# An antibody against a Flavobacterium helix-turn-helix protein

Let's begin with the surface our binder covers. It runs along a helix that mixes charged and nonpolar side chains, continues into the following loop, and takes in the edges of nearby helices. The target is a Cro/C1-type HTH DNA-binding domain-containing protein from Flavobacterium, and the binder is an antibody Fv.

The target sequence: MQSELDNIKETLTERIRILFMEQHNGNKLQFAKKVGCDEKTLRLVFDKNQGMTMNLFFKIAHALKVEPSELIKDLKIDFENDI

The starting antibody: VH: QVQLVQSGAEVRKPGASVKVSCKASGDISRTQSISWVRQAPGQGLEWMGSIVPTFGTTAYAQKFQGRVTITADESTSTAYMELSSLRSEDTAIYYCARASPKSLAFDSWGKGTLVTVSS VL: DIQMTQSPSTLSASIGDRVTITCRASEGVENYLAWYQQKPGKAPKLLIYKASNLESGAPSRFSGSGSGTDFTLTISSLQPDDFATYYCQQGGFGPFTFGGGTKLEIK

This is the structural model for those sequences.
Amino acid sequence: MQSELDNIKETLTERIRILFMEQHNGNKLQFAKKVGCDEKTLRLVFDKNQGMTMNLFFKIAHALKVEPSELIKDLKIDFENDI
Amino acid sequence: QVQLVQSGAEVRKPGASVKVSCKASGDISRTQSISWVRQAPGQGLEWMGSIVPTFGTTAYAQKFQGRVTITADESTSTAYMELSSLRSEDTAIYYCARASPKSLAFDSWGKGTLVTVSS
Amino acid sequence: DIQMTQSPSTLSASIGDRVTITCRASEGVENYLAWYQQKPGKAPKLLIYKASNLESGAPSRFSGSGSGTDFTLTISSLQPDDFATYYCQQGGFGPFTFGGGTKLEIK
Repeated sequence: MQSELDNIKETLTERIRILFMEQHNGNKLQFAKKVGCDEKTLRLVFDKNQGMTMNLFFKIAHALKVEPSELIKDLKIDFENDI
Repeated sequence: QVQLVQSGAEVRKPGASVKVSCKASGDISRTQSISWVRQAPGQGLEWMGSIVPTFGTTAYAQKFQGRVTITADESTSTAYMELSSLRSEDTAIYYCARASPKSLAFDSWGKGTLVTVSS
Repeated sequence: DIQMTQSPSTLSASIGDRVTITCRASEGVENYLAWYQQKPGKAPKLLIYKASNLESGAPSRFSGSGSGTDFTLTISSLQPDDFATYYCQQGGFGPFTFGGGTKLEIK
């Protein structure tokens, strides 16, 4: 469970990172201003795999101009255990 | 691995437009970027712009802003680059290239599409 | 736009030589720097990504180093297959930009 959650967070972070870089927002400070958060918050998410609040998630999606649902599409916790 | 198949060579007159396609197949990631890079005869590589097809988001080099339009059709895994107001200086090989979230570099390239602009 | 200055533009070397090619960015790009090899009539091929990571299938004699603004591609012992043109490319801060290339020729 915990390793699956870490993988989901990493995948979401990778999606955000490629979009952030493609849109030429440059360094994390400039992107943080666009998002409306501290640069330290983005460093923790990108560099330390820290989870983000739903508010931060929606602010990031808004700044990237993508639907929040598309960012999380097909992110699944594997429930196929002993069934 | 991802395969990128580009449309065939094009000949155009100055002032016309050209549209080149790039179809991706194989192990396609949902969050990949497709870029267009051109190379004039005997010259270096020049990045033109990109799209992340799943999101439809684009970016353009300043030099091509206003002349280039990059689009994608996610249902066919095909990206398109259209260059308008062609000049003889636009004669080049046009490559598409894929970047993944892991590498953030162009790890797959099409074979290129020669576009010749002559009167 | 971030300017990528690549040097030398042409390099003559012999098989077995150790070769270095440099790339300088006009602004810091962290480690988002790639190196490509291109042979005549072929598309470029990725060698190094994120400054120092060797792409799967690239020969181990290639290595990359640097961060920020100054980057180096090293070929430890030149082989016949290595005579080509090499490009650096930054992908960290938009728009993506390439160096002018280094043509590596047989001496």

Every structure here, and every verdict on binding, comes from computation, not measurement. Residues are numbered sequentially along each chain, without an antibody numbering scheme. We compare each mutant with the best design so far, the reference.

## The antigen-binding loops

Our first mutant combines heavy-chain Ser33→Glu, Thr54→Ile, Ser100→Ala and Leu104→Tyr. We cannot say what the old residues touch, because the starting antibody has no reliable placement on the target. Binding-wise, this variant is predicted to be impaired. It has no reliable placement either, so contacts offer no explanation.

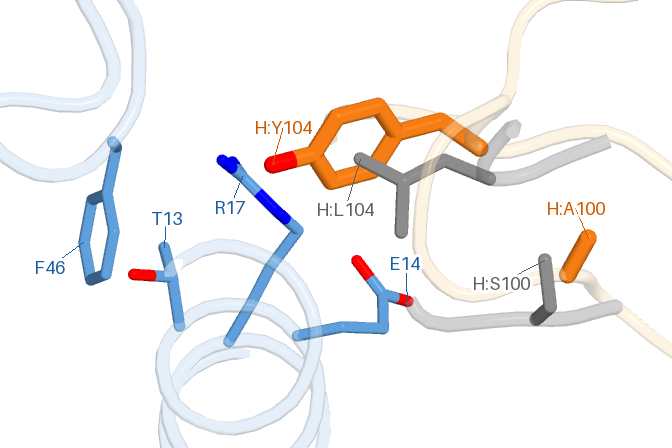
Heavy-chain Leu104→Tyr and Ser100→Ala near target Thr13, Glu14, Arg17 and Phe46, with the old binder laid onto the new pose, old side chains gray, new ones orange and target residues blue. Each close-up shows one of several predicted models, with close polar atoms joined by dashes; some don't hold up in repeat predictions, and the text doesn't count them.

Next come heavy-chain Arg30→Lys and Val52→Ala, in the first and second loops, again without known partners. The predicted summary for this pair: a setback. One replacement keeps a positive charge and the other trims a nonpolar group, but the pose stays uncertain.

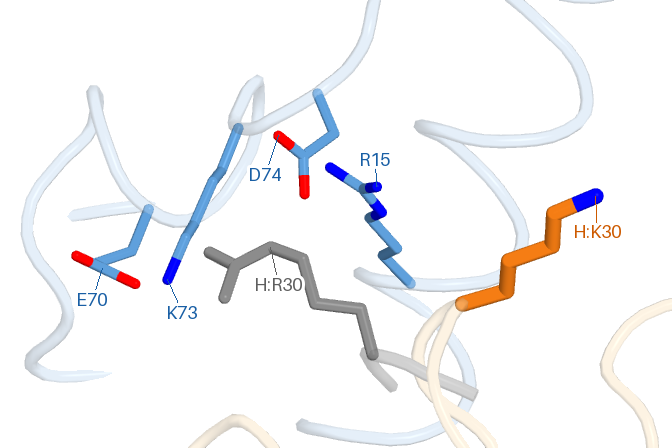
Heavy-chain Arg30→Lys with target Arg15, Glu70, Lys73 and Asp74.

Now take heavy-chain Ser33→Tyr alone, at a serine whose contacts are unknown. It renders the binder less potent in the prediction. The large ring brings no dependable pose, so we cannot tell what it runs into, if anything.

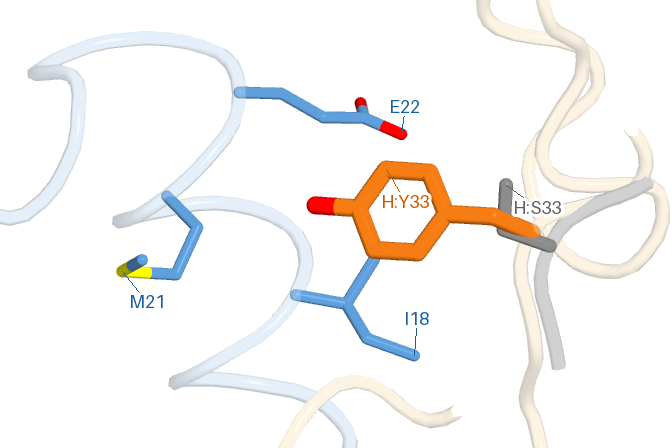
Heavy-chain Ser33→Tyr near target Ile18, Met21 and Glu22, with the old binder laid onto the new pose.

We then combine heavy-chain Ser33→Leu, Phe55→Arg and Pro101→His with light-chain Phe93→Gln, still with no starting contacts to consult. Modelled binding is impaired. The antibody remains unsettled, and no single replacement can be blamed.

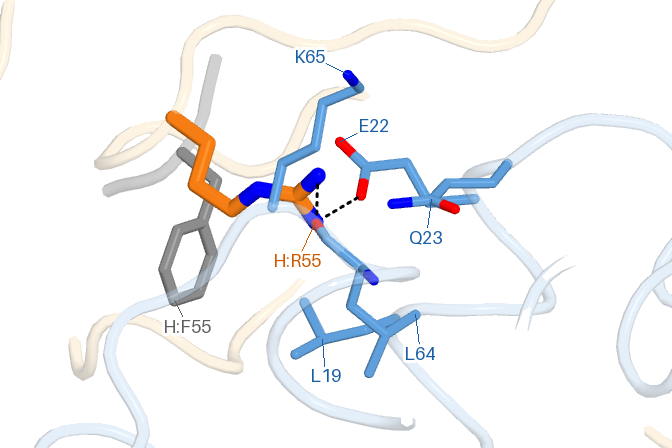
Heavy-chain Phe55→Arg near target Leu19, Glu22, Gln23, Leu64 and Lys65, with the old binder laid onto the new pose.

Heavy-chain Pro101→Phe and light-chain Pro95→Gln remove a proline of unknown role from the third loop of each chain. In computed terms, this is a setback. Losing prolines can loosen loops, though without a trustworthy pose that is only a guess.

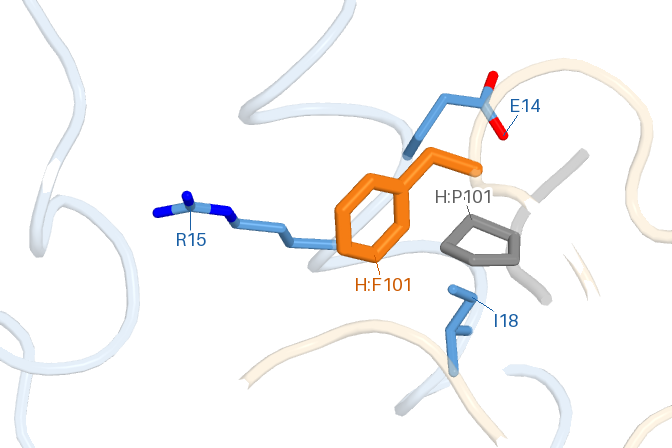
Heavy-chain Pro101→Phe with target Glu14, Arg15 and Ile18.

Consider heavy-chain Gln32→Pro, Phe55→Trp and Thr57→Lys with light-chain Pro95→Ser, none at a position with established contacts. The set is expected to make the binder less potent. Again the placement is too doubtful to explain why, and the starting antibody remains the reference.

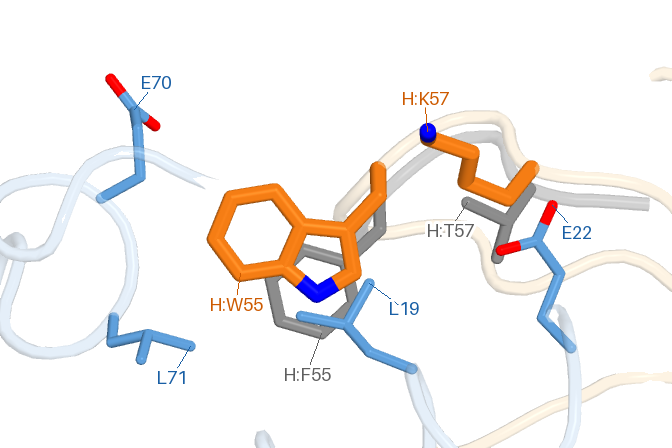
Heavy-chain Phe55→Trp and Thr57→Lys near target Leu19, Glu22, Glu70 and Leu71, with the old binder laid onto the new pose.

## Where the heavy and light chains meet

The next mutant joins heavy-chain Leu104→Phe to light-chain Phe93→Ser, Gly94→Lys and Phe96→Trp. All lie in the third loops, with no known partners beforehand. Binding-wise, the prediction is improved, and this becomes the reference.

Now we have a pose to read. Heavy-chain Phe104 rests against target Arg17, Ile18 and Met21, and light-chain Trp96 also meets that methionine. Light-chain Ser93 hydrogen-bonds to the backbone of target Asn25. Light-chain Lys94 lies along target Met21 and Asn25, forms a salt bridge with target Glu22, and makes a backbone-to-backbone hydrogen bond with Asn25.

Plausibly the rings cover a nonpolar patch while the polar residues satisfy its rim. But the credit belongs to the group: tyrosine at heavy-chain 104, in different company, gave no such pose.

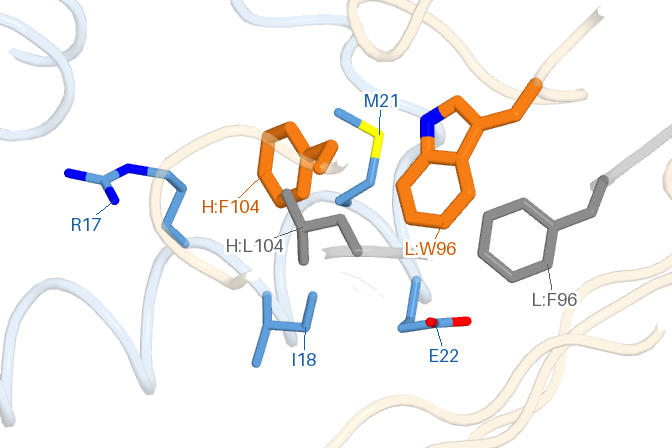
Heavy-chain Leu104→Phe and light-chain Phe96→Trp with target Arg17, Ile18, Met21 and Glu22.

From here, try heavy-chain Ser33→Thr with light-chain Lys94→Phe. The serine touches target Ile18 and hydrogen-bonds to target Glu22, the lysine's salt-bridge partner. Summary for this pair: a predicted setback. The pose becomes unreliable again. Phenylalanine cannot pair with a carboxylate, which may explain the loss, although threonine's extra methyl could also contribute.

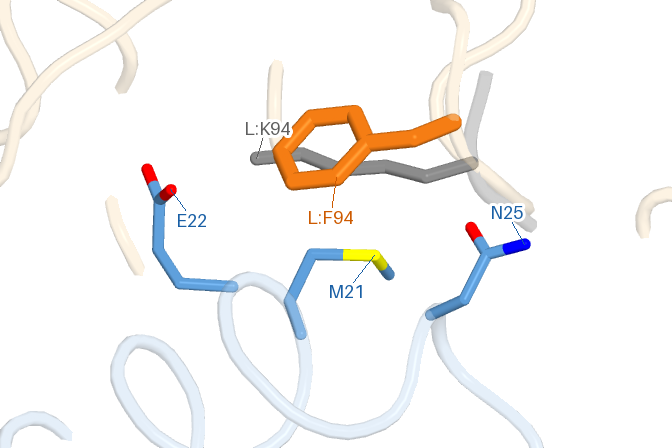
Light-chain Lys94→Phe with target Met21, Glu22 and Asn25.

## The edges of the target helix

Heavy-chain Thr57→Asn changes a second-loop residue that leans on target Glu22. It renders the binder more potent in the model, and we carry it forward. The asparagine touches both target Glu22 and Gln23, so its longer polar side chain probably suits this polar end of the helix.

Contacts shift elsewhere too. Heavy-chain Val52 now meets target Ile18, and both light-chain Tyr32 and the backbone of heavy-chain Lys102 hydrogen-bond to target Arg17. Heavy-chain Ser33 gives up its hydrogen bond to target Glu22.

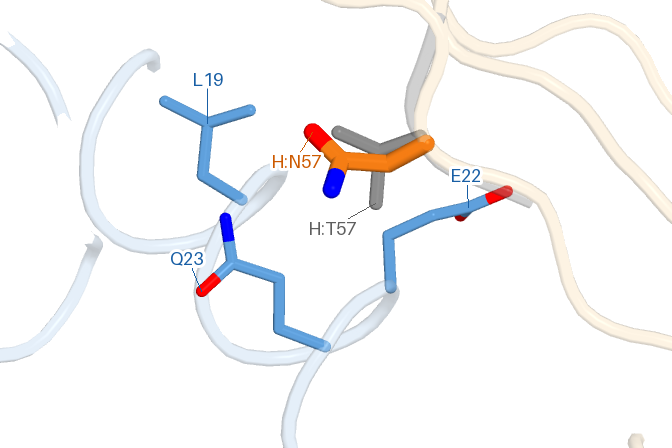
Heavy-chain Thr57→Asn with target Leu19, Glu22 and Gln23.

Next are heavy-chain Ala99→Ser and light-chain Ser93→Asn. The alanine just grazes target Ile18, while the serine hydrogen-bonds to the backbone of target Asn25. Predicted binding is severely impaired, and the model no longer places the antibody with confidence. A hydroxyl beside the isoleucine may be unwelcome, or asparagine may be too long for the backbone contact; we cannot separate the two.

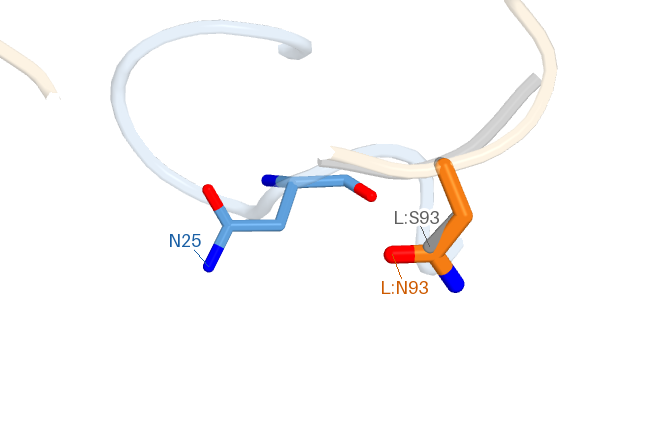
Light-chain Ser93→Asn with target Asn25.

Now look at heavy-chain Thr31→Ser and light-chain Gly92→Ala. The threonine sits against target Arg15 and Ile18, and the glycine brushes target Met21, Asn25 and Gly26. The computed summary: an improvement, giving us a new reference.

The serine contacts target Glu14 and Arg15, while the alanine keeps the same faint contacts as the glycine. The recently gained hydrogen bonds to target Arg17 disappear, but so does a close approach between that arginine and the similarly charged light-chain Lys50. A small repositioning that eases repulsion may be the benefit, though neither replacement is tested alone.

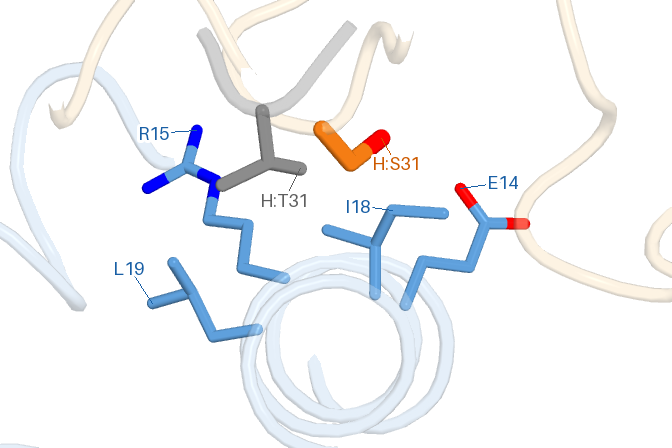
Heavy-chain Thr31→Ser with target Glu14, Arg15, Ile18 and Leu19.

## The first heavy-chain loop and its partners

Take heavy-chain Arg30→Gly with light-chain Ser93→Thr. The arginine forms a salt bridge with target Glu70 and hydrogen-bonds to its backbone, while lying against target Arg15 and Lys73 despite their like charge. The serine, in this reference, only skims target Asn25. These replacements are predicted to render the binder far less potent.

Glycine makes no lasting contact, threonine still only skims Asn25, and heavy-chain Ser31 loses target Glu14. The hydrogen bonds to target Arg17 return, evidently without compensating. The likeliest cost is the arginine's hold on Glu70.

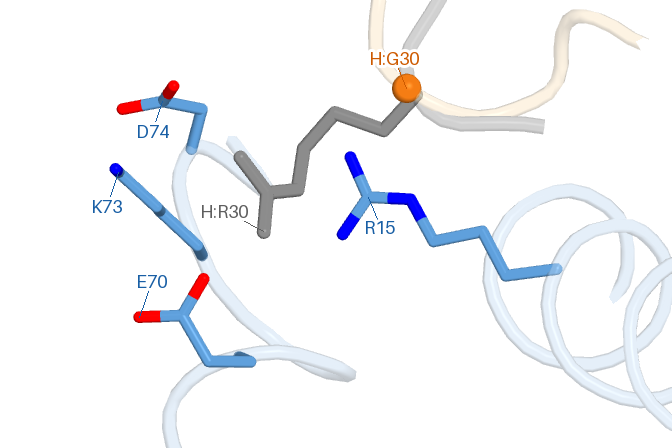
Heavy-chain Arg30→Gly with target Arg15, Glu70, Lys73 and Asp74.

Heavy-chain Ser29→Pro and Ser100→Asp alter serines in the first and third loops, neither in steady contact with the target. Binding-wise, the modelled variant is improved, and it takes over as the reference. The new residues make no steady contact either, so the interface does not explain the gain. Perhaps they help hold their loops in shape.

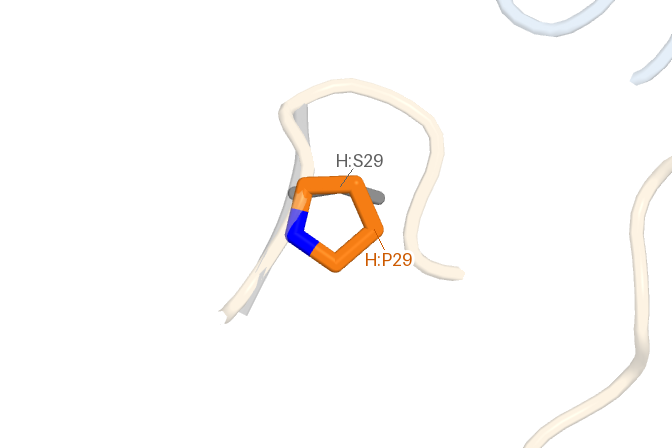
Heavy-chain Ser29→Pro, with no target residue close enough to be drawn.

We return to earlier positions with heavy-chain Arg30→Met and light-chain Ser93→Val. The arginine has the same partners as before, and the serine once again hydrogen-bonds to the backbone of target Asn25. Summary for this pair: a large predicted setback.

Methionine retains only the contact with target Arg15, and valine, lacking a hydroxyl, scarcely reaches Asn25. Light-chain Glu30 also loses its salt bridge to target Arg43. Nonpolar bulk seems a poor substitute for these polar groups, though the two changes are again entangled.

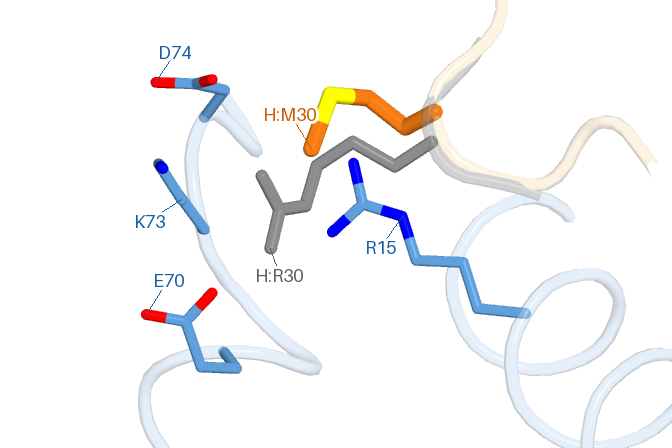
Heavy-chain Arg30→Met with target Arg15, Glu70, Lys73 and Asp74.

Now consider heavy-chain Ser31→Gly and Ser50→His. The first serine contacts target Glu14 and Arg15, and the second hydrogen-bonds to target Glu22. The pair is expected to leave the binder much less potent, so the reference stands.

Histidine keeps the hydrogen bond, but glycine merely grazes target Ile18. Heavy-chain Arg30 loses target Lys73, heavy-chain Ser33 loses target Ile18, and the backbone of heavy-chain Ile51 lets go of target Glu22. Light-chain Ser93 and Lys94 gain contacts with target Asn25. This suggests a shift that loosens the heavy chain, whether from the missing side chain or the bulkier one.

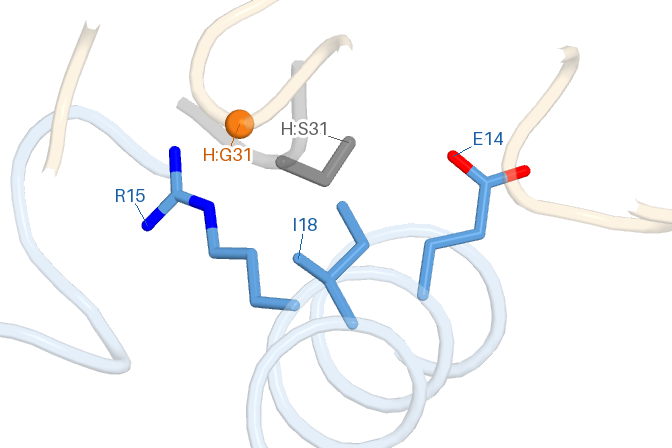
Heavy-chain Ser31→Gly with target Glu14, Arg15 and Ile18.

## What this surface asks of a binder

The best design overall carries heavy-chain Ser29→Pro, Thr31→Ser, Thr57→Asn, Ser100→Asp and Leu104→Phe, with light-chain Gly92→Ala, Phe93→Ser, Gly94→Lys and Phe96→Trp. Its interface is confidently modelled, and its predicted binding is far better than at the start.

Its sequence: VH: QVQLVQSGAEVRKPGASVKVSCKASGDIPRSQSISWVRQAPGQGLEWMGSIVPTFGNTAYAQKFQGRVTITADESTSTAYMELSSLRSEDTAIYYCARADPKSFAFDSWGKGTLVTVSS VL: DIQMTQSPSTLSASIGDRVTITCRASEGVENYLAWYQQKPGKAPKLLIYKASNLESGAPSRFSGSGSGTDFTLTISSLQPDDFATYYCQQGASKPWTFGGGTKLEIK

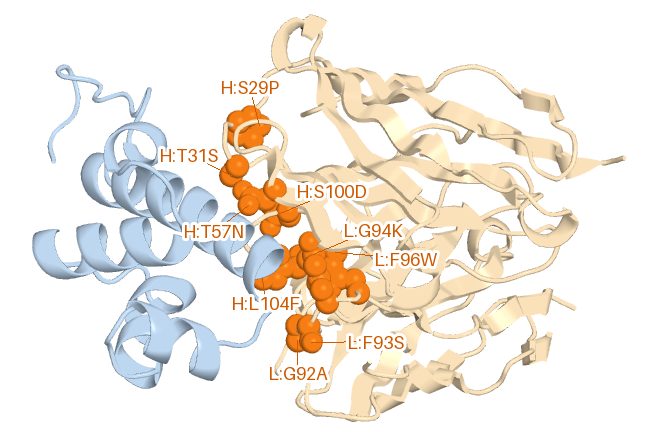
The whole final complex, with the target pale blue, the binder pale orange and side chains that differ from the start as orange spheres.

So what do the predictions favor? In the center, they favor nonpolar cover for target Ile18 and Met21, supplied by heavy-chain Val52, Pro101 and Phe104 and light-chain Trp96. Heavy-chain Phe55 covers a neighboring patch at target Leu19, Val66 and Glu70.

Around that core, they favor complementary charges. Heavy-chain Arg30 pairs with target Glu70, heavy-chain Lys102 with target Glu10 and Glu14, light-chain Lys94 with target Glu22, and light-chain Glu30 with target Lys28 and Arg43. Compact polar residues complete the fit: serines at heavy-chain 31, 33 and 50 and light-chain 93, and asparagine at heavy-chain 57.

The predictions discourage removing the charge at heavy-chain 30 or light-chain 94, enlarging those serines, or reducing heavy-chain 31 to glycine. Most of these warnings come from combined replacements, so they are firmer about the pattern than about any one position.